The binder covers an exposed strand edge on a bacterial HNH endonuclease, a surface where glutamates lie among hydrophobic side chains. It is a 90-residue minibinder whose third strand pairs with that edge, while its first and second helices rest on neighbouring patches. All structures and effects on binding described here are computed predictions, not measurements.

Target sequence: MANTPDKKRAIRKKLEEAHFASRMKCPYCGNDLEFFEISEEAIVVTHYIQNPDGTFSIEDTSIQSVGGSKLFCGACEEDLSELHQRFSEMIF

Starting binder sequence: SRKERFFRRVLRVARRILRKYKGKGRVVVIIELIIMDDGVIEREYYVLDQDNPEPTRLSKKDAERYALNFLRKYGDKARFFNIKAYLALQ

The two are predicted to dock like this:
């Protein structure tokens, strides 16, 4: 299946159509209900504030990704990162 | 259930990440399960690492604290992955 030129071309066409669709659908398997994103988080930003007695307290902590996230189909696990921006717009 | 089946698939992915870095550092994974049901969004958080591969359900704050403590404990050998898993129920 994955080794035929006609199948690869059909997937490419479905990917192109998915950029303009009103509903996210996996071009490989048709799933439209289940998706997951994976990101590696590596930067911890901690903001400190000094107390009146000179000791420091943590005011806020945040965790930021080293790189971006990757989007995957939850049914067939194919990489859908080409559609990631579109997916983000549809969730929020 | 659909939710349990989906979570098992996501958990398999998380464990694959834990295996990928065996011997190459210490890995912690947070799974954020986002369930969308007729306009209602519910979020569940789970943590696992190489020594504790069974997921532990925690609040968002406790999951973040777990990961921060993990990163502090293992320093430059630590890797932290976040998996956001979206499930639309009908």
């Amino acid at each position: 299946m994955a080794n035929t030129p006609d199948k690869k071309r059909a997937i490419r066409k479905k990917l192109e159509e998915a950029h303009f669709a009103s509903r996210m659908k996996c071009p490989y398997c048709g799933n439209d209900l289940e998706f997951f994103e994976i990101s590696e988080e590596a930067i911890v930003v901690t903001h400190y504030i000094q107390n009146p007695d000179g000791t420091f307290s943590i005011e806020d902590t945040s965790i930021q990704s080293v790189g971006g996230s990757k989007l995957f189909c939850g049914a067939c696990e194919e990489d859908l990162s080409e559609l990631h921006q579109r997916f983000s717009e549809m969730i929020f | 259930s659909r939710k349990e089946r989906f979570f098992r698939r996501v958990l398999r992915v998380a464990r694959r990440i834990l295996r990928k870095y065996k011997g190459k550092g210490r890995v912690v994974v947070i799974i954020e399960l986002i369930i969308m049901d007729d306009g209602v969004i519910e979020r569940e958080y789970y943590v696992l690492d190489q020594d504790n591969p069974e997921p532990t359900r925690l609040s968002k704050k406790d999951a973040e604290r777990y990961a921060l403590n993990f990163l502090r404990k293992y320093g430059d050998k630590a890797r932290f992955f976040n998996i956001k898993a979206y499930l639309a129920l009908q």

Target residues are labelled as such, and all others belong to the binder. Each candidate is built on and compared with the current lead, initially the starting design.

Valine in place of Asn82 is predicted to stabilize the complex, and the edit is kept. This third-strand position retains its backbone hydrogen bond to target Ser39 but stops touching target Glu41, while Ile30 and Glu64 gain contacts along target residues Thr61 to Ile63. Valine's preference for strands may help seat the paired edge.

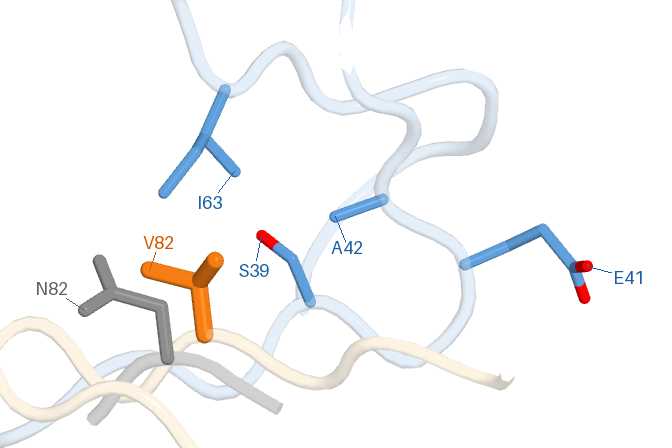
Valine in place of Asn82 near target Ser39, Glu41 and Ala42, with the old side chain gray, the new one orange and target residues blue. The close-ups each come from a single predicted structure, whose polar contacts are dashed; the discussion ignores those that don't recur across predictions.

With asparagine in place of Ile30, lysine in place of Arg65 and alanine in place of Ile83, computed binding falls steeply. No reliable bound arrangement emerges. In the current lead, Ile30 meets target Ile63 and Ile83 meets target Phe36, so lost hydrophobic packing is a plausible cause, though no edit is isolated.

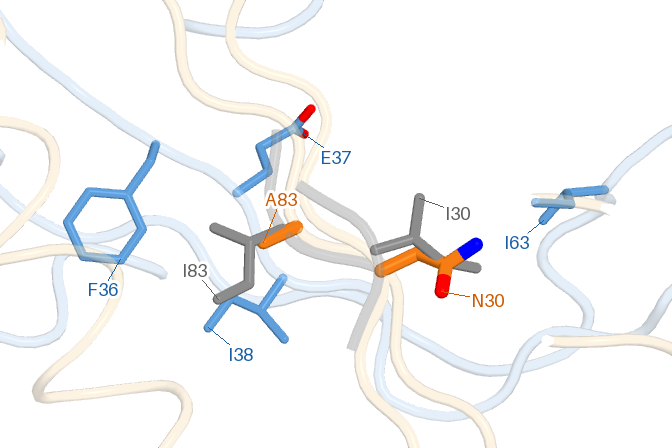
Alanine in place of Ile83 and asparagine in place of Ile30, with target Phe36, Ile38 and Ile63.

Serine in place of Glu64, asparagine in place of Val82 and phenylalanine in place of Gln90 are together predicted to be highly damaging. On the second helix, Ser64 keeps target Thr61 but loses target Ser62 and Ile63, and the terminal residue moves from target Leu33 to target Arg23. The backbone bond of Phe80 shifts from target Ala42 to target Glu41, suggesting altered strand pairing.

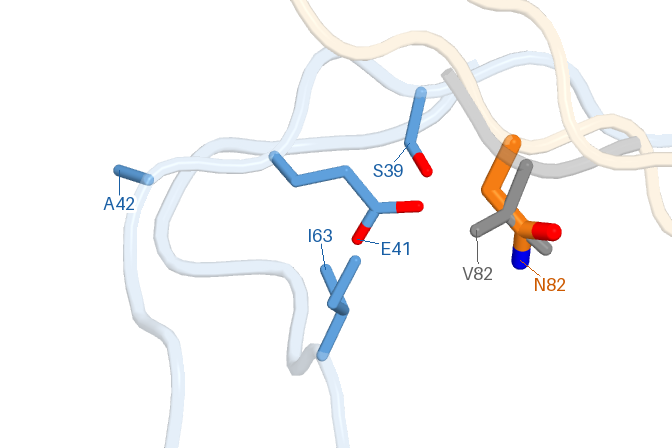
Asparagine in place of Val82, beside target Ser39, Glu41 and Ala42.

Leucine in place of Phe80 leaves computed binding about level, so the current lead stands. The smaller strand residue holds the backbone bond and packing at target Ala42 but no longer reaches target Val44, a contact that appears dispensable.

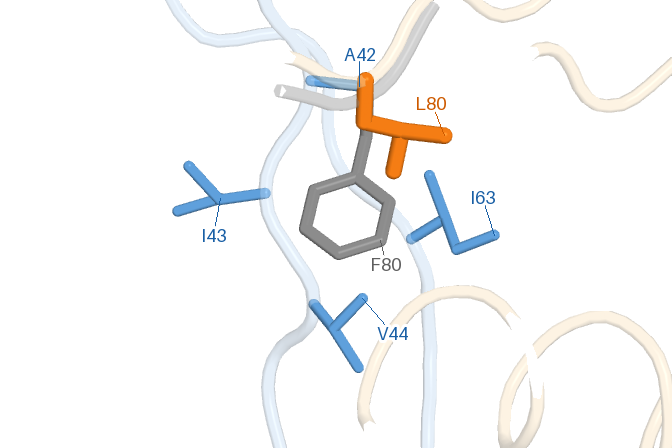
Leucine in place of Phe80, with target Ala42, Val44 and Ile63.

Arginine in place of Leu68 is predicted to be tolerated, without a gain, and is not adopted. Both side chains lean on target Val44 from the second helix, arginine presumably using its long aliphatic stem.

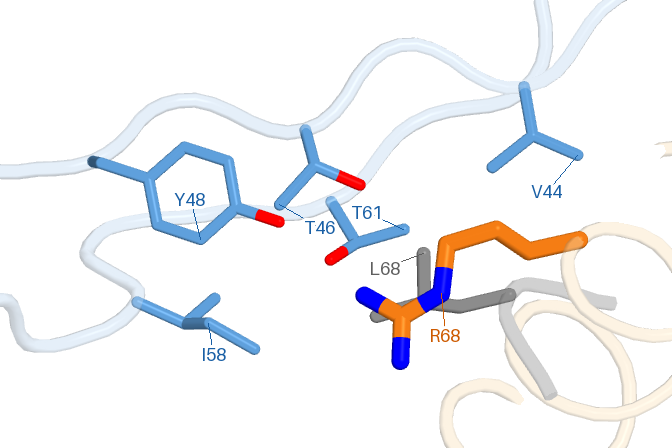
Arginine in place of Leu68, near target Val44, Thr46 and Tyr48.

A candidate with methionine in place of Arg2, leucine in place of Arg9 and phenylalanine in place of Ala88 shows little change in the modelled interaction and is set aside. The first helix gives up Arg2's salt bridge to target Glu34 and a hydrogen bond to target Gly74, packing instead against target Leu33, Phe36 and Glu77. Phe88 extends from its loop to target Phe35, Phe87 and Ile91, and Arg5 takes over the salt bridge. Gains and losses may cancel.

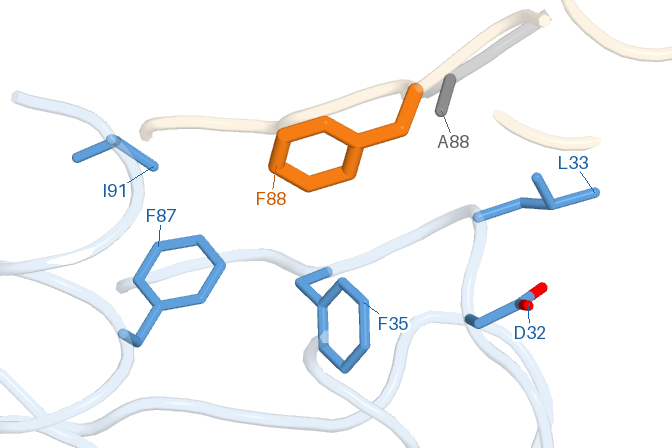
Phenylalanine in place of Ala88, with target Leu33, Phe35, Phe87 and Ile91.

With leucine in place of Glu64, leucine in place of Phe80 and isoleucine in place of Phe81, the modelled interaction gets stronger, and this candidate becomes the current lead. Leu64 picks up target Val44 as position 80 releases it, while Ile81 stays against target Glu40. That glutamate gains a salt bridge from Lys20 and hydrogen bonds from Tyr21 and Arg79. Since Leu80 alone is neutral, the benefit probably involves the other edits or the combination.

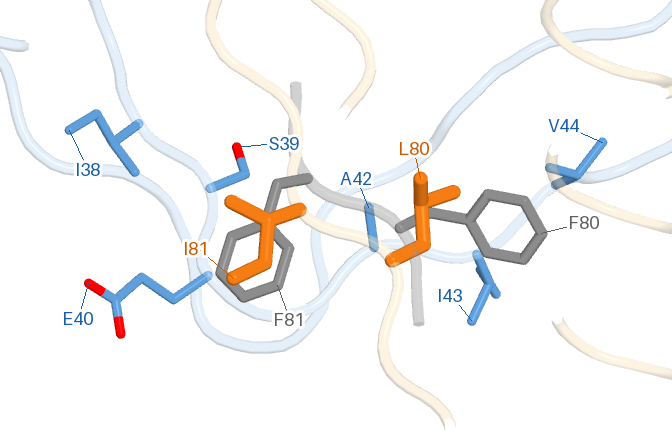
Leucine in place of Phe80 and isoleucine in place of Phe81, with target Glu40, Ala42 and Val44.

Glutamate in place of Lys20, phenylalanine in place of Leu80 and methionine in place of Ile83 are predicted to destabilize the complex. Both strand residues touch more of the target's hydrophobic surface, yet target Glu40 loses its links to Lys20 and Tyr21. Reversing a charge beside this acidic patch may outweigh the extra packing.

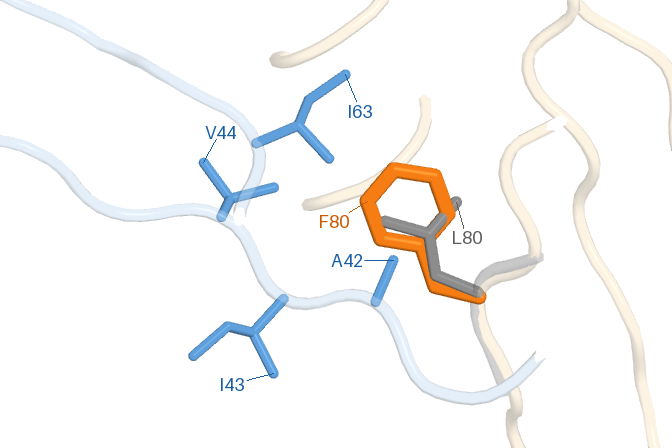
Phenylalanine in place of Leu80, with target Ala42, Ile43, Val44 and Ile63.

Given methionine in place of Arg16, leucine in place of Lys84 and glutamate in place of Tyr86, the modelled interaction gets far weaker, and the binder cannot be placed with confidence. The edits remove Arg16's salt bridge to target Glu77 and a tyrosine that hydrogen bonds to target Glu37 and lies against target Phe35, Phe87 and Phe92. They also make the binder more negative, which probably suits this acidic surface poorly.

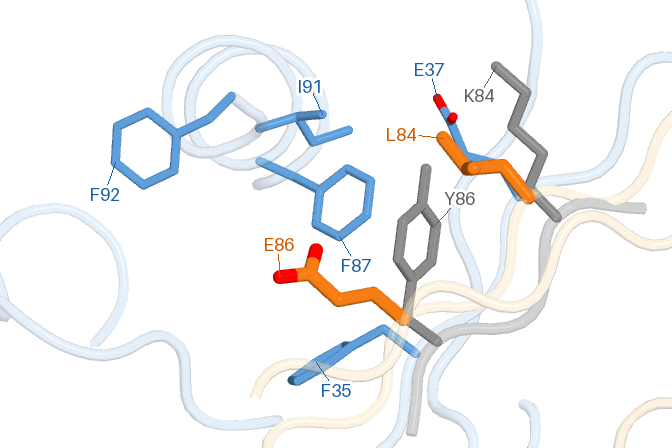
Glutamate in place of Tyr86 and leucine in place of Lys84, with target Phe35, Glu37 and Phe87.

Isoleucine in place of Val29 makes no appreciable difference to computed binding and is not retained. Neither residue at this first-strand position has a lasting contact with the target.

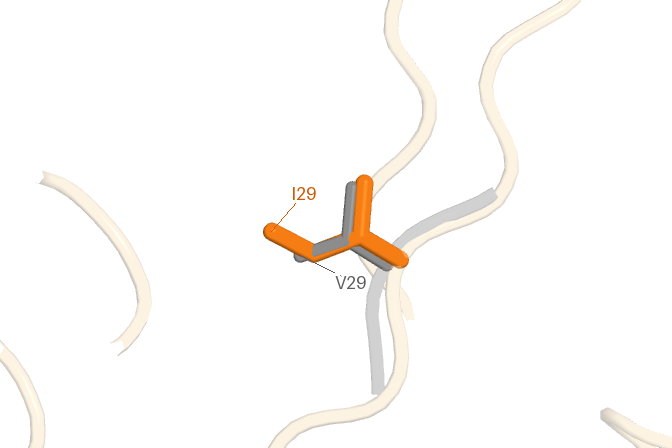
Isoleucine in place of Val29, with no target residue near enough to draw.

Aspartate in place of Val13, isoleucine in place of Leu80 and proline in place of Ala85 send computed binding sharply down. Val13 covers target Phe36 from the first helix, whereas aspartate brings a like charge close to target Glu77, which also loses its salt bridge with Arg9. Ile80 preserves the contacts at target Ala42. Proline may strain the paired strand, though its contacts remain as faint as alanine's.

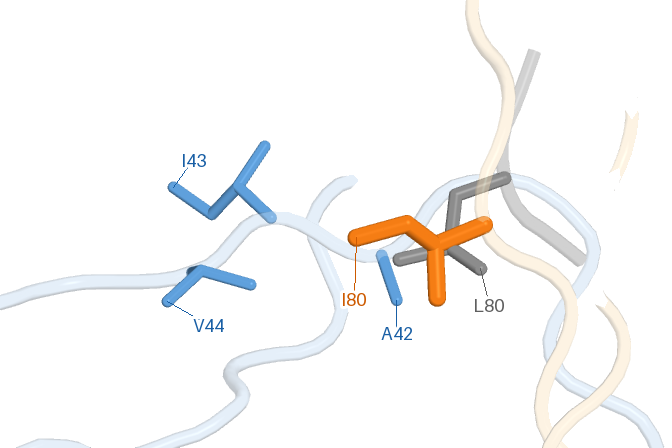
Isoleucine in place of Leu80, beside target Ala42, Ile43 and Val44.

Combining lysine in place of Arg79, methionine in place of Leu80 and glutamate in place of Ile83 is predicted to destabilize the complex severely. The third strand loses hydrogen bonds to the backbone of target Glu40 and Ala42, and position 83 leaves target Phe36 for target Ile38. Looser pairing and a carboxylate on a hydrophobic patch could both contribute.

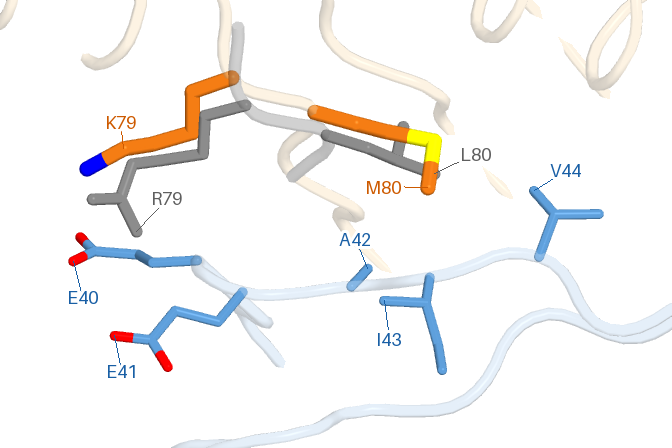
Methionine in place of Leu80 and lysine in place of Arg79, along target Glu40 to Val44.

Isoleucine in place of Arg26 is predicted to be neutral, leaving the current lead unchanged. This first-strand site does not steadily engage the target with either side chain.

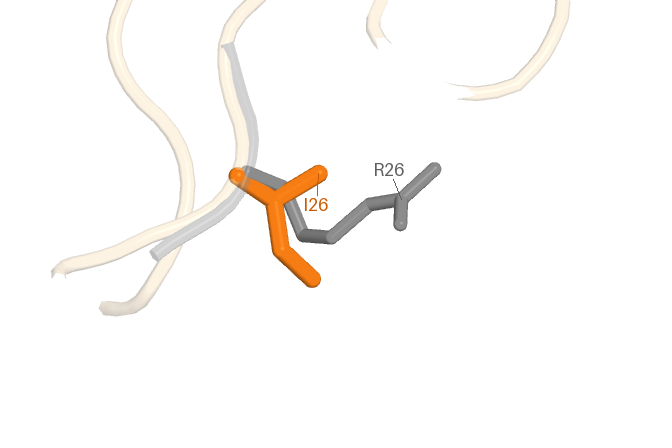
Isoleucine in place of Arg26, with no target residue in range.

Tyrosine in place of Ile31, proline in place of Ile34 and threonine in place of Leu64 are jointly predicted to be advantageous, and all are carried forward. Thr64 keeps target Thr61, Ser62 and Ile63 but releases target Val44, and the two first-strand sites make no persistent target contact before or after. Elsewhere Arg2, Phe6 and Ile83 newly touch target Leu33, Gly74 and Ile38, respectively, while other contacts lapse. The binder may settle differently, but the edited residues' contacts do not explain the gain.

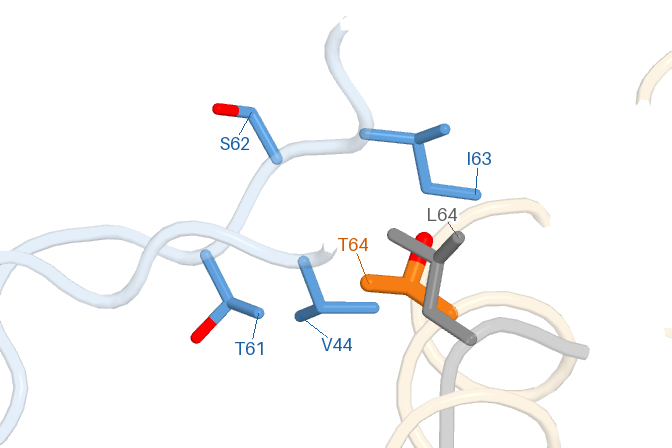
Threonine in place of Leu64, with target Val44, Thr61, Ser62 and Ile63.

With leucine in place of Phe6, computed binding goes down. This first-helix residue still meets target Glu34 but no longer reaches target Gly74. Arg2 cedes its salt bridge with target Glu34 to Arg9, which loses a hydrogen bond to target Ala75, so the ring may help position the helix.

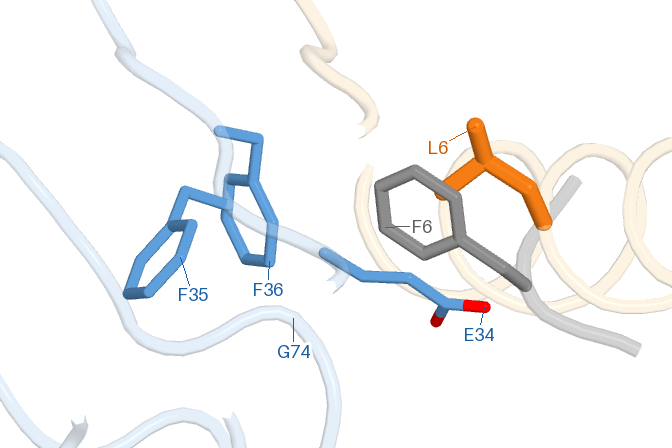
Leucine in place of Phe6, near target Glu34, Phe36 and Gly74.

For tyrosine in place of Arg2, histidine in place of Arg79 and leucine in place of Ala85, the prediction is a much weaker interaction. Tyr2 abandons target Leu33 and the salt bridge to target Glu34, and His79 lacks the hydrogen bond to the backbone of target Glu40. Leu85 adds packing against target Phe36, apparently without making up for the arginines' reach and charge.

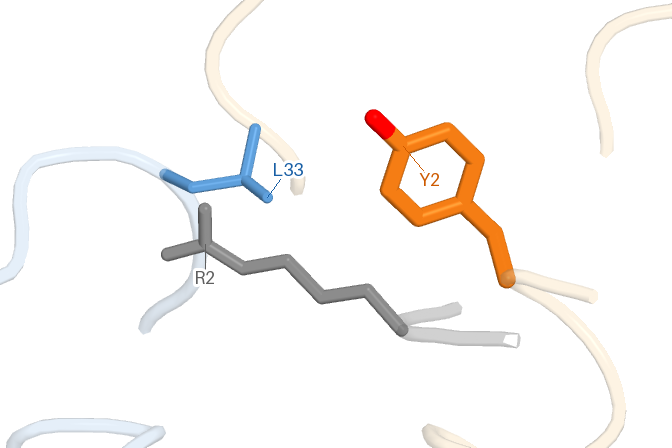
Tyrosine in place of Arg2 near target Leu33, with the old binder overlaid on the new pose.

A candidate carrying asparagine in place of Ile30, proline in place of Glu42 and leucine in place of Thr64 suffers a large drop in computed binding. Leu64 touches the same target residues as threonine, but Arg9 and Arg16 lose their salt bridges to target Glu77. Neither Asn30 nor the second-strand Pro42 engages the target. As leucine at position 64 served in an earlier lead, a disturbed binder sheet is the likelier cause.

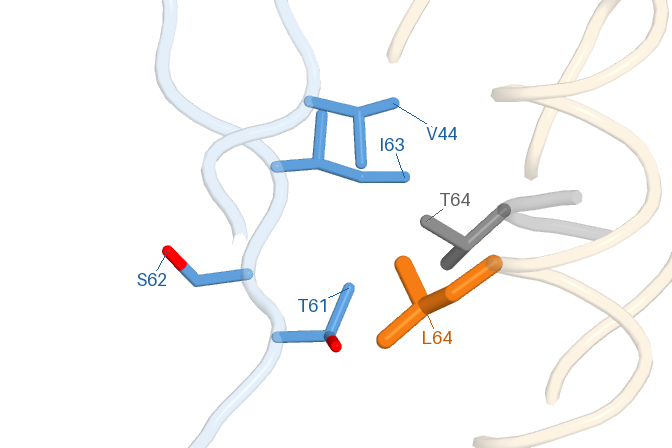
Leucine in place of Thr64, with target Val44, Thr61, Ser62 and Ile63.

Phenylalanine in place of Ile81, glutamate in place of Val82 and leucine in place of Tyr86 leave the modelled interaction about as strong, and are not kept. Phe81 still rests on target Glu40, and the backbone bonds to target Ser39 and Phe35 survive. Leu86 cannot supply tyrosine's hydrogen bond to target Glu37, but it lies against target Phe35 and Ile91, suggesting that hydrophobic cover can suffice here.

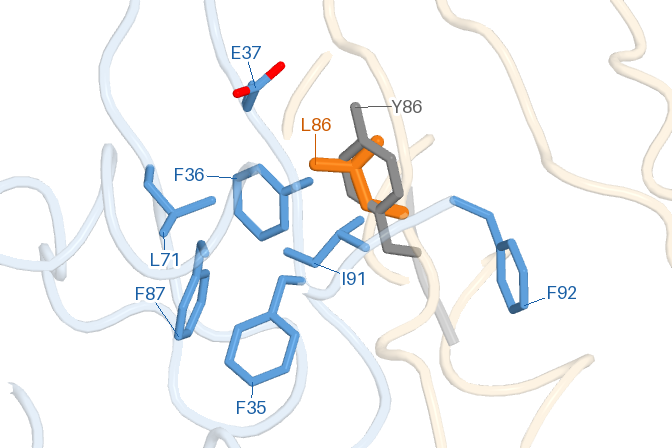
Leucine in place of Tyr86, with target Phe35, Glu37, Phe87 and Ile91.

Glycine in place of Ala85 is predicted to be damaging. Both residues only graze target Phe35 and Phe36, so direct contacts offer little explanation. A more flexible strand might account for Arg2 losing its salt bridge to target Glu34 and Phe6 parting from target Gly74.

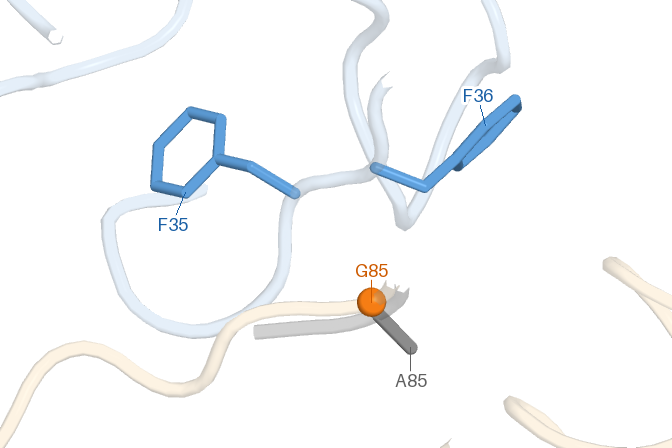
Glycine in place of Ala85, beside target Phe35 and Phe36.

The best design overall differs from the start by Tyr31, Pro34, Thr64, Leu80, Ile81 and Val82. Its computed binding is far stronger than that of the starting design, and its interface is predicted with confidence.

Final binder sequence: SRKERFFRRVLRVARRILRKYKGKGRVVVIYELPIMDDGVIEREYYVLDQDNPEPTRLSKKDATRYALNFLRKYGDKARLIVIKAYLALQ

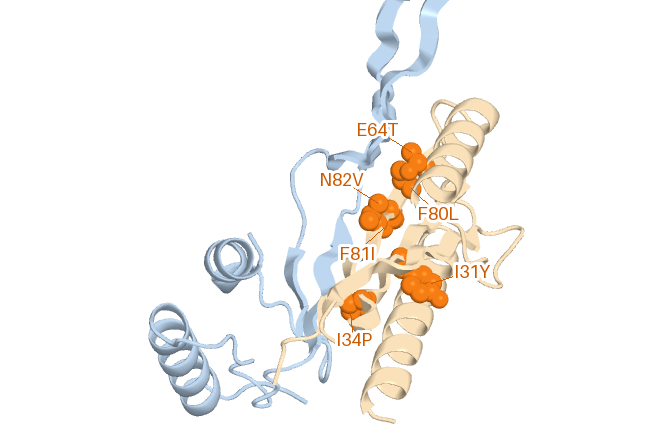
The whole final complex, with the target pale blue, the binder pale orange and side chains that differ from the start as orange spheres.

The predictions favor a binder that extends the target's sheet, with backbone bonds from positions 80, 82, 84, 86 and 88 to target Ala42, Ser39, Glu37, Phe35 and Leu33. Valine is preferred to asparagine at position 82, and alanine to glycine at 85. Leucine or phenylalanine serves at 80, and tyrosine or, in one combination, leucine at 86. Hydrophobic Val13, Ile17 and Ile83 cover target Phe36 and Ile38, while an uncharged threonine or leucine at 64 lies along target Thr61 to Ile63. Phenylalanine is favored over leucine at position 6.

Around this core, the predictions favor basic side chains: Arg2 for target Glu34, Arg9 and Arg16 for target Glu77, and Lys20 and Arg79 for target Glu40, although the first two can be traded for added packing. They disfavor acidic residues at positions 13, 20, 83 and 86, asparagine at 30, and proline at 42 or 85, with the caution that each of these appears only alongside other edits.